# Tuning a minibinder against acyl carrier protein

The target is acyl carrier protein from Alphaproteobacteria.

Target sequence: MASVKEIVLGAIKDINEDLDMEQFANPTDETPLYGDESELDSLSLVMLVGETEARINDEFDKAIVIASEKAMSMRNSPFRSIGALVEFIEGELAEA

Starting binder: DVIALWERLLKAADGPASEFLRDILEAFLKARESGDGSNPKYIEKAAKVLERIARNMLEEIERRRQ

Folding the sequences together gives this model.
């Protein structure tokens, strides 16, 4: 069973094959994902999140939603970094 | 079809989420109309992702109104 972090990193690796962004070459929890310190555009973010969501739901047999109004309205955005996204997903899985 | 659905979503959403959703739609439209976007399968995949997101968010918003 893959971890949430492994799934997120896998989705990033796959989308980055086309984007070739330096920030994703050696990603860590602190790696910026979306916002002022990242060149990732909003469509690419949504494509990444959609792929991650599908993989998470398949791996854990769940129906969580990552790209939700809740997530997009949070003051401390879950899309700011890889670690933030992982924590958000883990929280959603615990509540499912 | 996806654009109409996203427009409904924009009308229903408030605050920071609405700004985020507007940016996504603009990026999608730009990618679709760009000649440099020579990957029609990417645009088709993007449209499906956006449609799923919009349906989920509209359901989320309507649940809260109940």
């Amino acid at each position: 069973m893959a971890s949430v972090k492994e799934i997120v990193l896998g989705a990033i690796k796959d989308i980055n094959e086309d984007l070739d962004m330096e920030q994703f070459a050696n990603p860590t929890d602190e790696t910026p994902l979306y916002g002022d310190e990242s060149e990732l555009d909003s469509l690419s973010l949504v494509m990444l999140v959609g792929e991650t969501e599908a993989r998470i739901n398949d791996e854990f047999d769940k129906a969580i939603v990552i790209a939700s109004e809740k997530a997009m309205s949070m003051r401390n955005s879950p899309f700011r970094s890889i670690g933030a996204l992982v924590e958000f997903i883990e929280g959603e899985l615990a509540e499912a | 079809d996806v654009i109409a659905l996203w427009e409904r979503l924009l009308k229903a959403a408030d605050g920071p989420a609405s700004e985020f959703l507007r940016d996504i739609l603009e990026a999608f439209l730009k990618a679709r109309e760009s000649g440099d976007g020579s990957n029609p399968k990417y645009i088709e995949k993007a449209a499906k992702v956006l449609e799923r997101i919009a349906r989920n968010m509209l359901e989320e918003i309507e649940r809260r109104r109940q």

All structures and outcomes here come from a predictive model, and real binding may differ.

## Helix 3 and the target's Glu69

How does D1S with R64K look for binding? The binder's Asp1, in a loop, has no stable target contact, while Arg64 in helix 3 forms a salt bridge with target Glu69.

Prediction: Promising; binding improves, and this mutant becomes the baseline. Lys64 keeps the salt bridge and Ser1 stays clear of the target, so the contacts don't explain the gain.

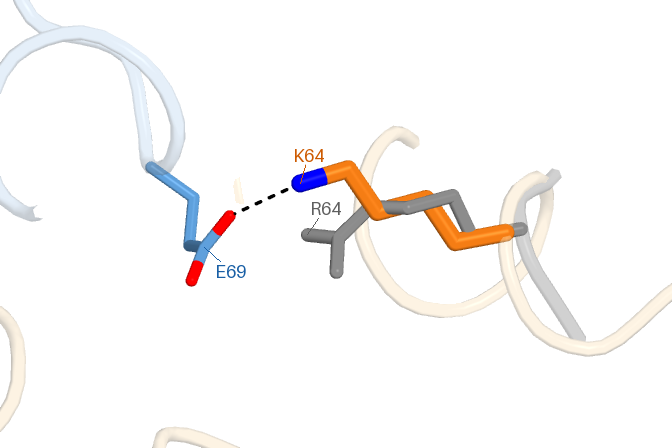
R64K beside target Glu69, with the old side chain gray, the new one orange and target residues blue. Dashes in these pictures mark polar contacts in a single prediction; some don't hold up in repeat predictions, and the text doesn't count them.

Does M57R with E60D damage binding? In helix 3, Met57 rests against target Ser68, Glu69 and Met72. Glu60 touches target Ser68 and Glu69 and hydrogen-bonds to the backbone of Glu69 and Lys70.

Prediction: It does, severely. Arg57 trades its packing for a salt bridge to target Glu69, and Asp60 loses contact. Aspartate, one carbon shorter than glutamate, may simply not reach that backbone.

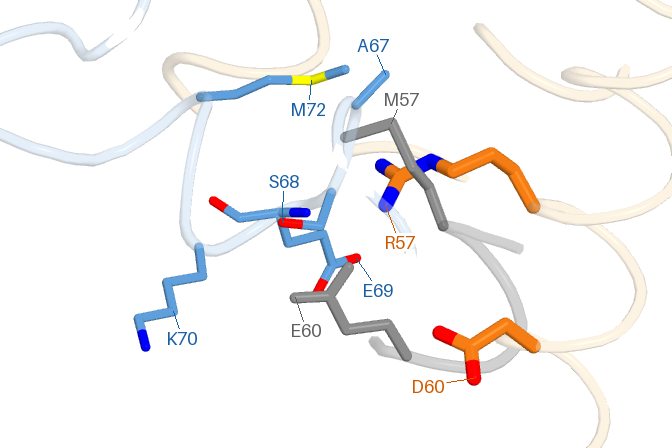
M57R and E60D near target Ser68, Glu69, Lys70 and Met72.

## Helix 2 and its neighbours

Does the F20W, I53V mutant hold the target more tightly? Phe20 in helix 2 nestles among target Tyr34, Leu45, Met72 and Phe79; Ile53 in helix 3 meets target Val46 and Ala67.

Prediction: Seemingly not; its grip loosens. Trp20 keeps the same partners, but Val53 loses target Ala67, and the binder's Arg52 loses its salt bridge to target Glu53. The larger ring or shorter valine may shift how the helices sit.

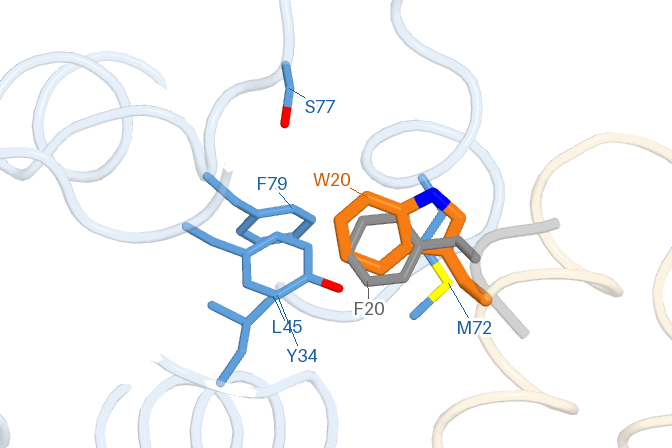
F20W among target Tyr34, Leu45, Met72 and Phe79.

Suppose L21M and R52N were introduced: what would happen? Leu21 leans on target Met72, while Arg52 in helix 3 bonds to target Glu53 and the Gly50 backbone.

Prediction: Probably little change, so the baseline stays. Met21 still meets target Met72, and Asn52 only grazes Glu53. Arginine's polar contacts seem dispensable, perhaps because water competes for them.

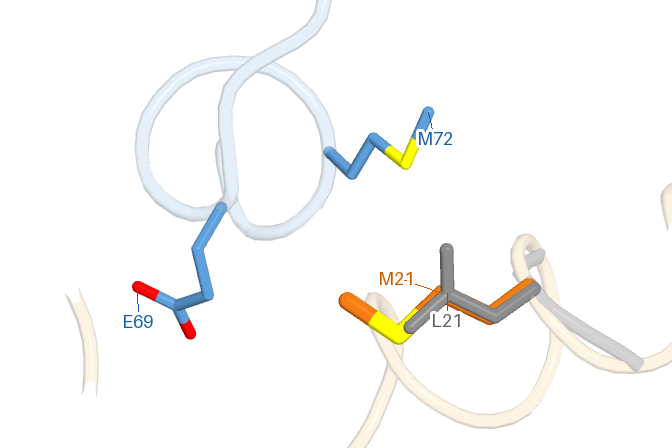
L21M beside target Glu69 and Met72.

How does D23W with Y42A look? Asp23 has a backbone hydrogen bond with target Ser42, and Tyr42 in helix 3 lies against target Met47.

Prediction: Very poor; binding deteriorates sharply. Trp23 keeps the bond and adds packing on target Tyr34, Asp41, Ser42 and Leu45, but Ala42 loses contact. Uncovering the greasy target Met47 may be costly, or the tryptophan may crowd its neighbours.

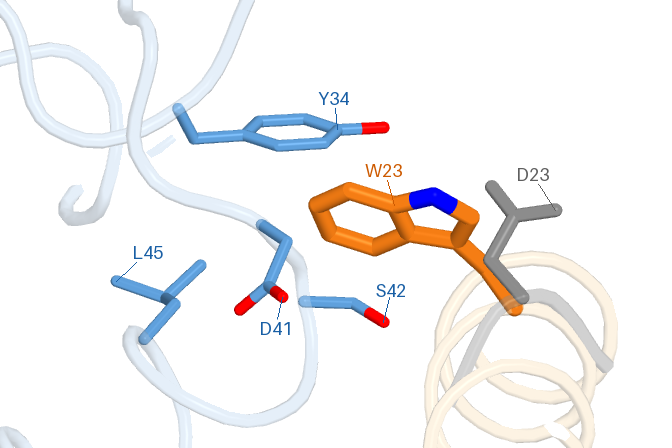
D23W against target Tyr34, Asp41, Ser42 and Leu45.

Is L21V with E60Y harmful to binding? These swaps replace Leu21, which touches target Met72, and Glu60, which bonds to the target's Glu69 and Lys70 backbone.

Prediction: It is; binding suffers badly. Val21 falls out of contact, Tyr60 only brushes target Glu69, and the binder's Lys64 loses its salt bridge. Valine is probably too short, and tyrosine a poor substitute for a carboxylate.

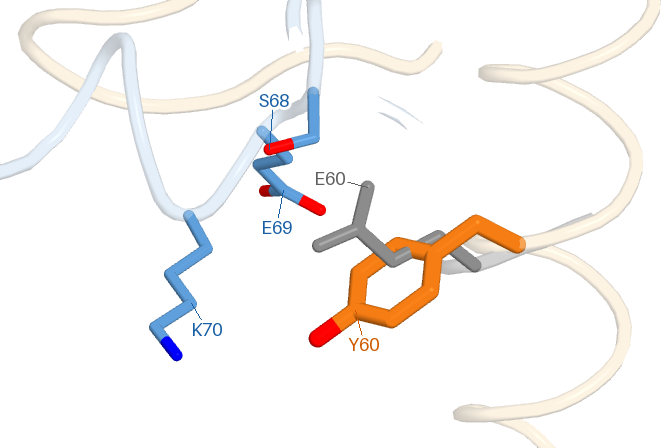
E60Y near target Ser68, Glu69 and Lys70.

Does the F20M, A27S mutant grip more firmly? Phe20 sits in the hydrophobic patch of target Tyr34, Leu45, Met72 and Phe79, and Ala27 touches target Leu43.

Prediction: Seemingly yes, and it becomes the baseline. Met20 keeps all but target Leu45, while Ser27 touches Ser42 and Leu43 and hydrogen-bonds to the latter's backbone. Binder Ala17 gains a backbone-to-backbone bond with target Met72, and binder Asp23 bonds to target Tyr34. A flexible methionine and a small hydroxyl may together let helix 2 settle in.

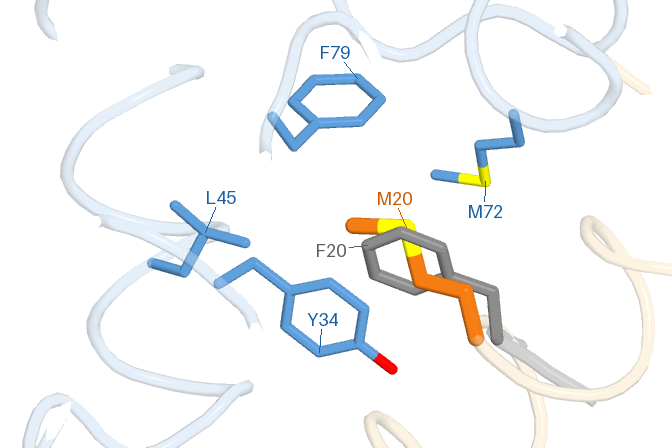
F20M among target Tyr34, Leu45, Met72 and Phe79.

## From the target's Met47 to its Met72

What would happen to binding with N56R and M57L? The binder's Asn56 grazes target Val65, and Met57 lies across target Ser68, Glu69 and Met72.

Prediction: It would probably weaken. Arg56 gains a salt bridge to target Glu53 and packs against Val65, and Leu57 keeps methionine's partners. However, binder Glu60 loses its bond to target Lys70, and binder Ile61 leaves Glu69. Branched leucine may nudge this end of helix 3 away.

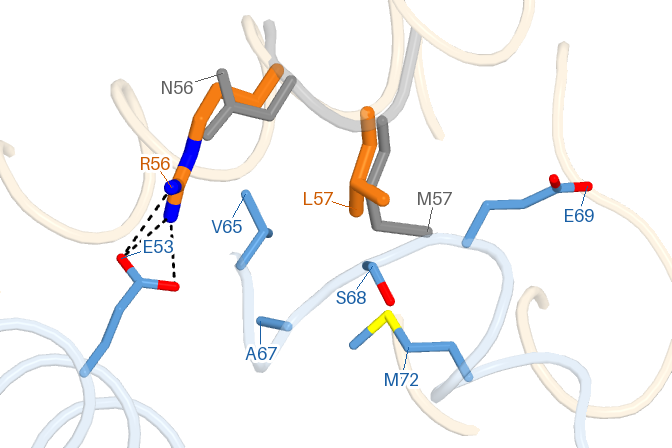
M57L and N56R near target Glu53, Val65, Ser68, Glu69 and Met72.

How does F28Q with Y42F look? Phe28 in helix 2 covers target Leu43, and Tyr42 covers target Met47.

Prediction: Poor; binding drops steeply. Phe42 still meets target Met47, but Gln28 hardly reaches Leu43, and helix 2 loses backbone bonds to target Ser42 and Met72. Polar glutamine is probably a bad partner for leucine, though tyrosine's missing hydroxyl could also matter.

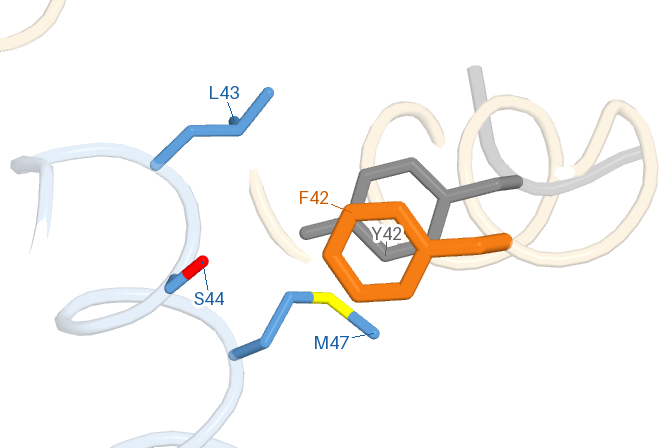
Y42F near target Leu43, Ser44 and Met47.

Does M20Y with E60L hurt binding? Met20 touches target Tyr34, Met72 and Phe79, while Glu60 holds the target backbone at Glu69 and Lys70.

Prediction: It does; binding suffers. Tyr20 keeps those partners and adds a hydrogen bond to target Ser77, but the binder's Ala17 and Asp23 lose theirs. Leu60 makes no lasting contact, likely because a hydrocarbon side chain cannot accept hydrogen bonds.

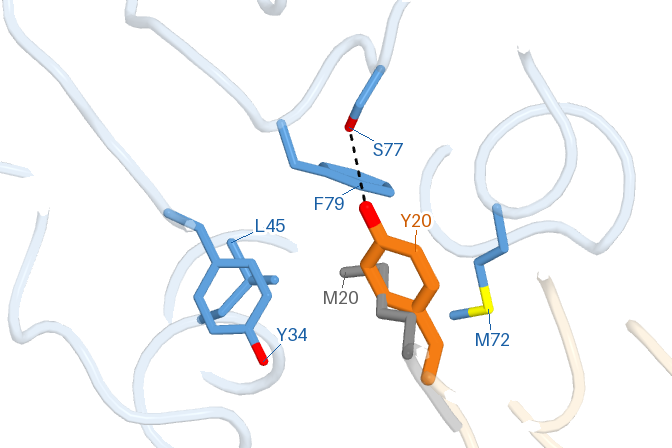
M20Y among target Tyr34, Met72, Ser77 and Phe79.

Does the Y42W, E60I mutant hold on more tightly? Tyr42 rests on target Met47, and Glu60 bonds to the target backbone near the other end of helix 3.

Prediction: Seemingly not; its grip loosens greatly. Trp42 retains target Met47, but Ile60 loses contact and the binder's Lys64 no longer pairs with target Glu69. Losing these polar anchors is a plausible cause, although tryptophan's bulk may contribute.

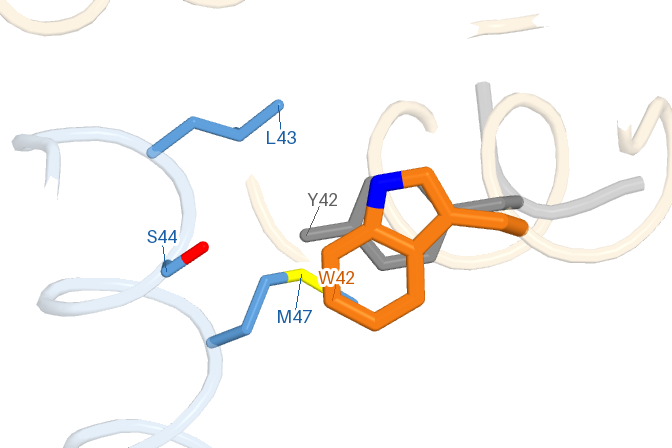
Y42W near target Leu43, Ser44 and Met47.

Suppose the binder carried L21I and K45L: how would binding respond? Leu21 contacts target Met72, and Lys45 in helix 3 lies along target Met47.

Prediction: Probably hardly at all, and the baseline stands. Ile21 only skims target Met72, while Leu45 takes over at Met47. That contact seems to need lysine's carbon chain more than its charge.

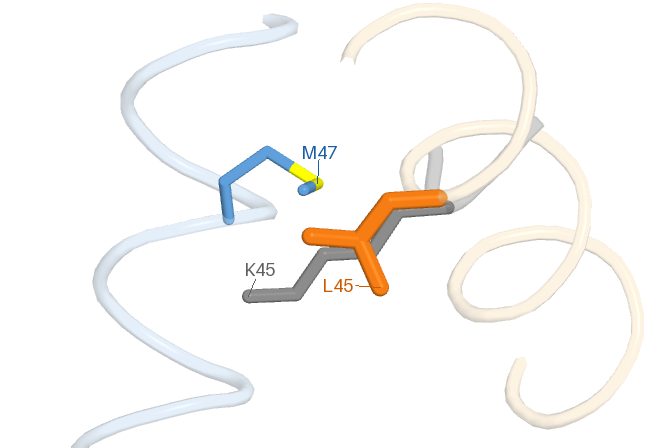
K45L against target Met47.

How do A46R and E60R look together? Ala46 sits against target Leu43 and Met47. Glu60 makes its backbone bonds close to the like-charged target Glu69.

Prediction: Poor; binding deteriorates heavily. Arg46 keeps alanine's partners, but Arg60 touches target Val65 instead of pairing with Glu69, and helix 2 sheds hydrogen bonds. Glutamate's backbone bonds probably outweigh its charge repulsion, and arginine may also crowd position 46.

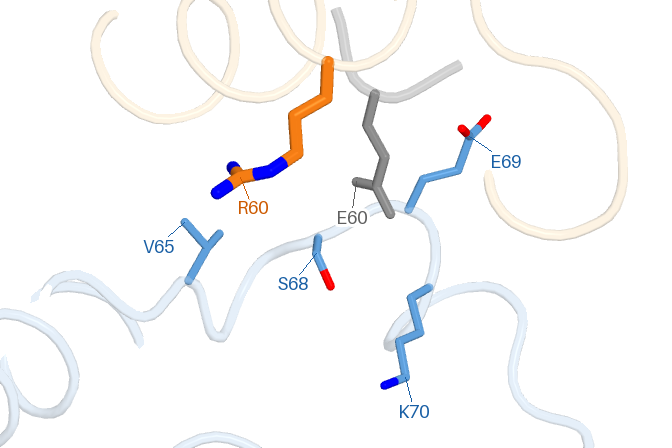
E60R near target Val65, Ser68, Glu69 and Lys70.

## Around the target's Met72 and Leu43

Does M20F with M57F impair binding? Both binder methionines touch target Met72; Met20 also meets target Tyr34 and Phe79, and Met57 meets Ser68 and Glu69.

Prediction: It does; binding weakens. The rings keep these partners and Phe20 regains target Leu45, yet binder Ala17 and Asp23 lose their bonds to target Met72 and Tyr34. Rigid rings may adapt less well than methionine.

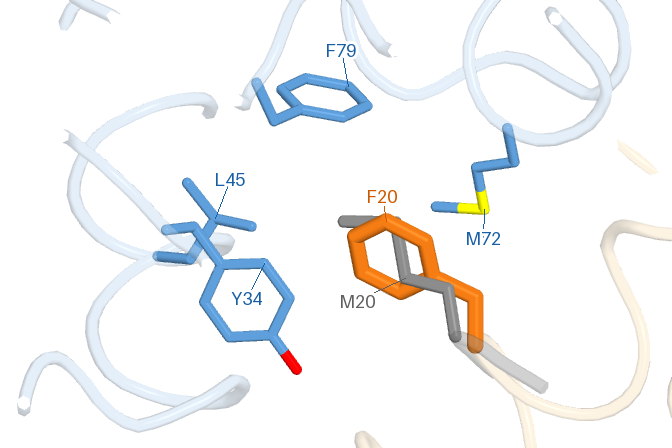
M20F among target Tyr34, Leu45, Met72 and Phe79.

Is the A31E, A46L mutant a tighter binder? Ala31 in helix 2 just brushes target Leu43, and Ala46 in helix 3 touches target Leu43 and Met47.

Prediction: Seemingly not; its hold slackens. Glu31 packs against target Leu43 and Leu46 adds target Val46, but helix 2 loses backbone bonds to target Ser42 and Met72, despite new side-chain bonds to Ser42. The added bulk may prop the binder out of position.

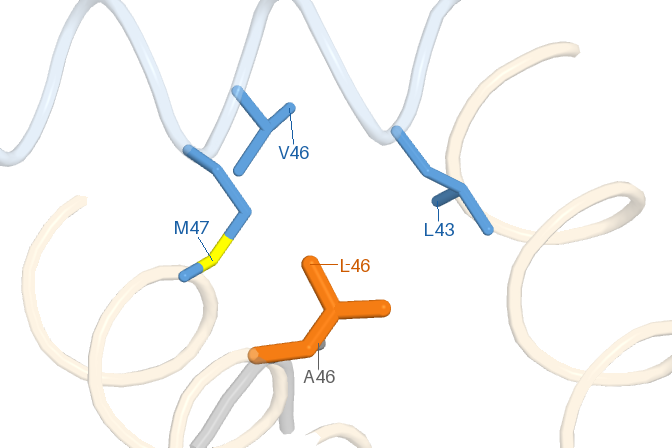
A46L against target Leu43, Val46 and Met47.

What if M20F and K64R restored two starting residues? Met20 occupies the patch around target Phe79, and Lys64 pairs with target Glu69.

Prediction: Binding would probably weaken. Arg64 keeps the salt bridge, and Phe20 again reaches target Leu45 while the binder's Ala17–Met72 and Asp23–Tyr34 bonds to the target vanish. The same loss in both M20F mutants suggests that methionine helps seat helix 2, though neither tests it alone.

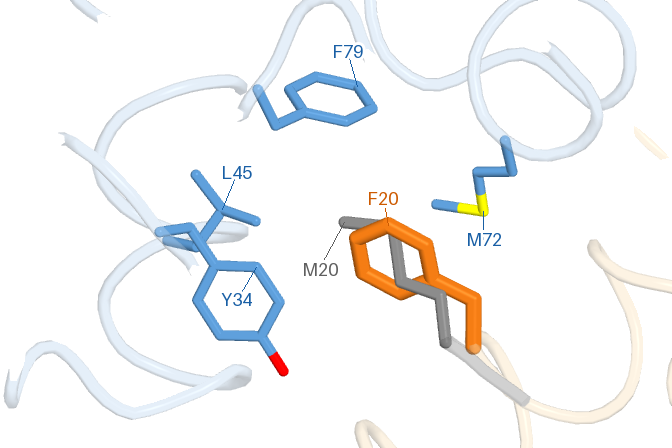
M20F beside target Tyr34, Leu45, Met72 and Phe79.

How does A17W with I53N look? Ala17 presses against target Met72, bonding backbone to backbone, and Ile53 touches target Ala67.

Prediction: Very poor; binding falls sharply. Trp17 spreads over target Glu69, Met72 and Ser73 but loses the backbone bond, and Asn53 only grazes target Val46 and Ala67. Tryptophan probably blocks a close approach, while asparagine brings an amide to a nonpolar spot.

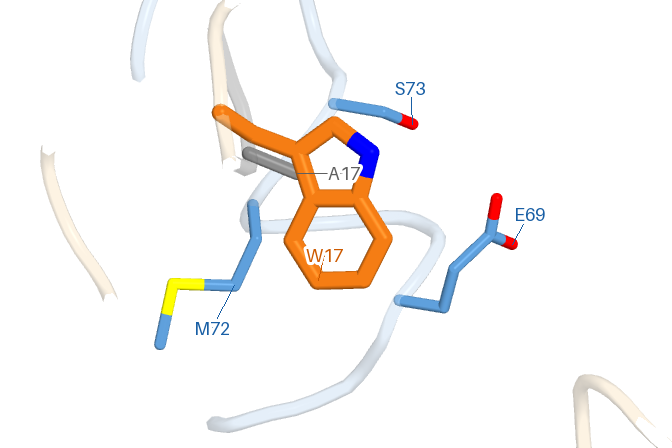
A17W against target Glu69, Met72 and Ser73.

Does L21F with S27I damage binding? Leu21 meets target Met72, while Ser27 touches target Ser42 and Leu43 and bonds to the Leu43 backbone.

Prediction: It does, badly. Phe21 keeps target Met72, and Ile27 touches target Asp41 and Leu43 but has no hydroxyl for the bond. Binder Ala17 and Asp23 also lose their bonds to target Met72 and Tyr34, suggesting that the larger side chains displace helix 2.

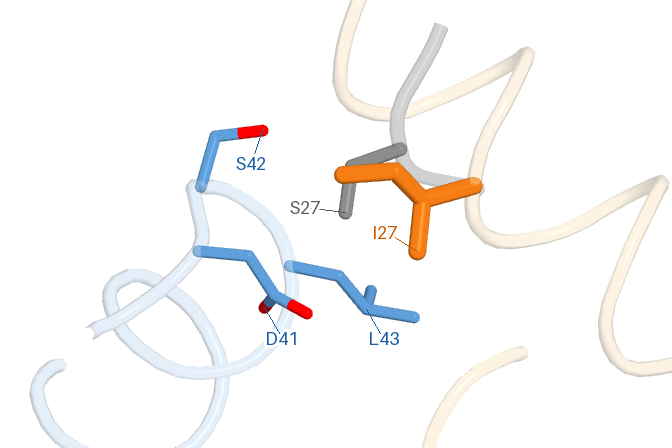
S27I near target Asp41, Ser42 and Leu43.

## The whole interface

The best design carries D1S, F20M, A27S and R64K, and is predicted to bind far better than the start.

Final binder: SVIALWERLLKAADGPASEMLRDILESFLKARESGDGSNPKYIEKAAKVLERIARNMLEEIERKRQ

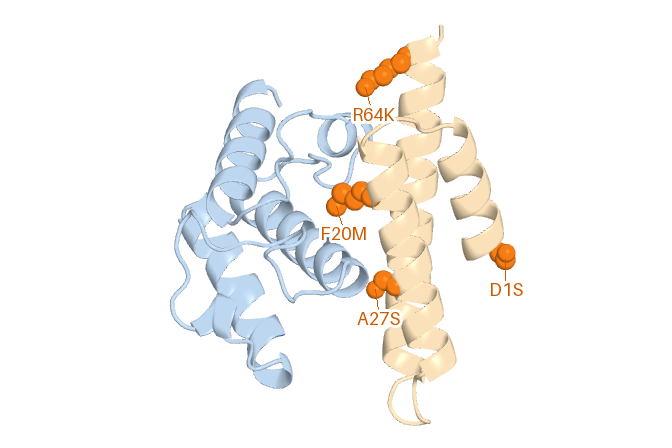
The final complex, with the target pale blue, the binder pale orange and side chains changed from the start as orange spheres.

What does this target want? Since every mutant combines swaps, preferences at single positions are inferences.

On binder helix 2, the predictions favor close approach: small Ala17 against target Met72, flexible Met20 among target Tyr34, Met72 and Phe79, Asp23 bonding to target Tyr34, and Ser27's hydroxyl at the target's Leu43 backbone. Binder Phe28 gives that leucine a hydrophobic cover.

On helix 3, they favor Tyr42 and small Ala46 at target Met47, nonpolar Ile53 at target Ala67, Met57 beside target Met72, and Lys64 paired with target Glu69. Keep binder Glu60 for its bonds to the target backbone, since every mutant replacing it is predicted to bind worse. Binder positions 45 and 52 look more forgiving, and 21 appears to accept methionine or isoleucine.

The predictions disfavor bulk at binder positions 17, 27 and 46, aromatic rings at 20, and polar residues at 28 and 53. Above all, they discourage adding packing at the expense of hydrogen bonds to the target's backbone.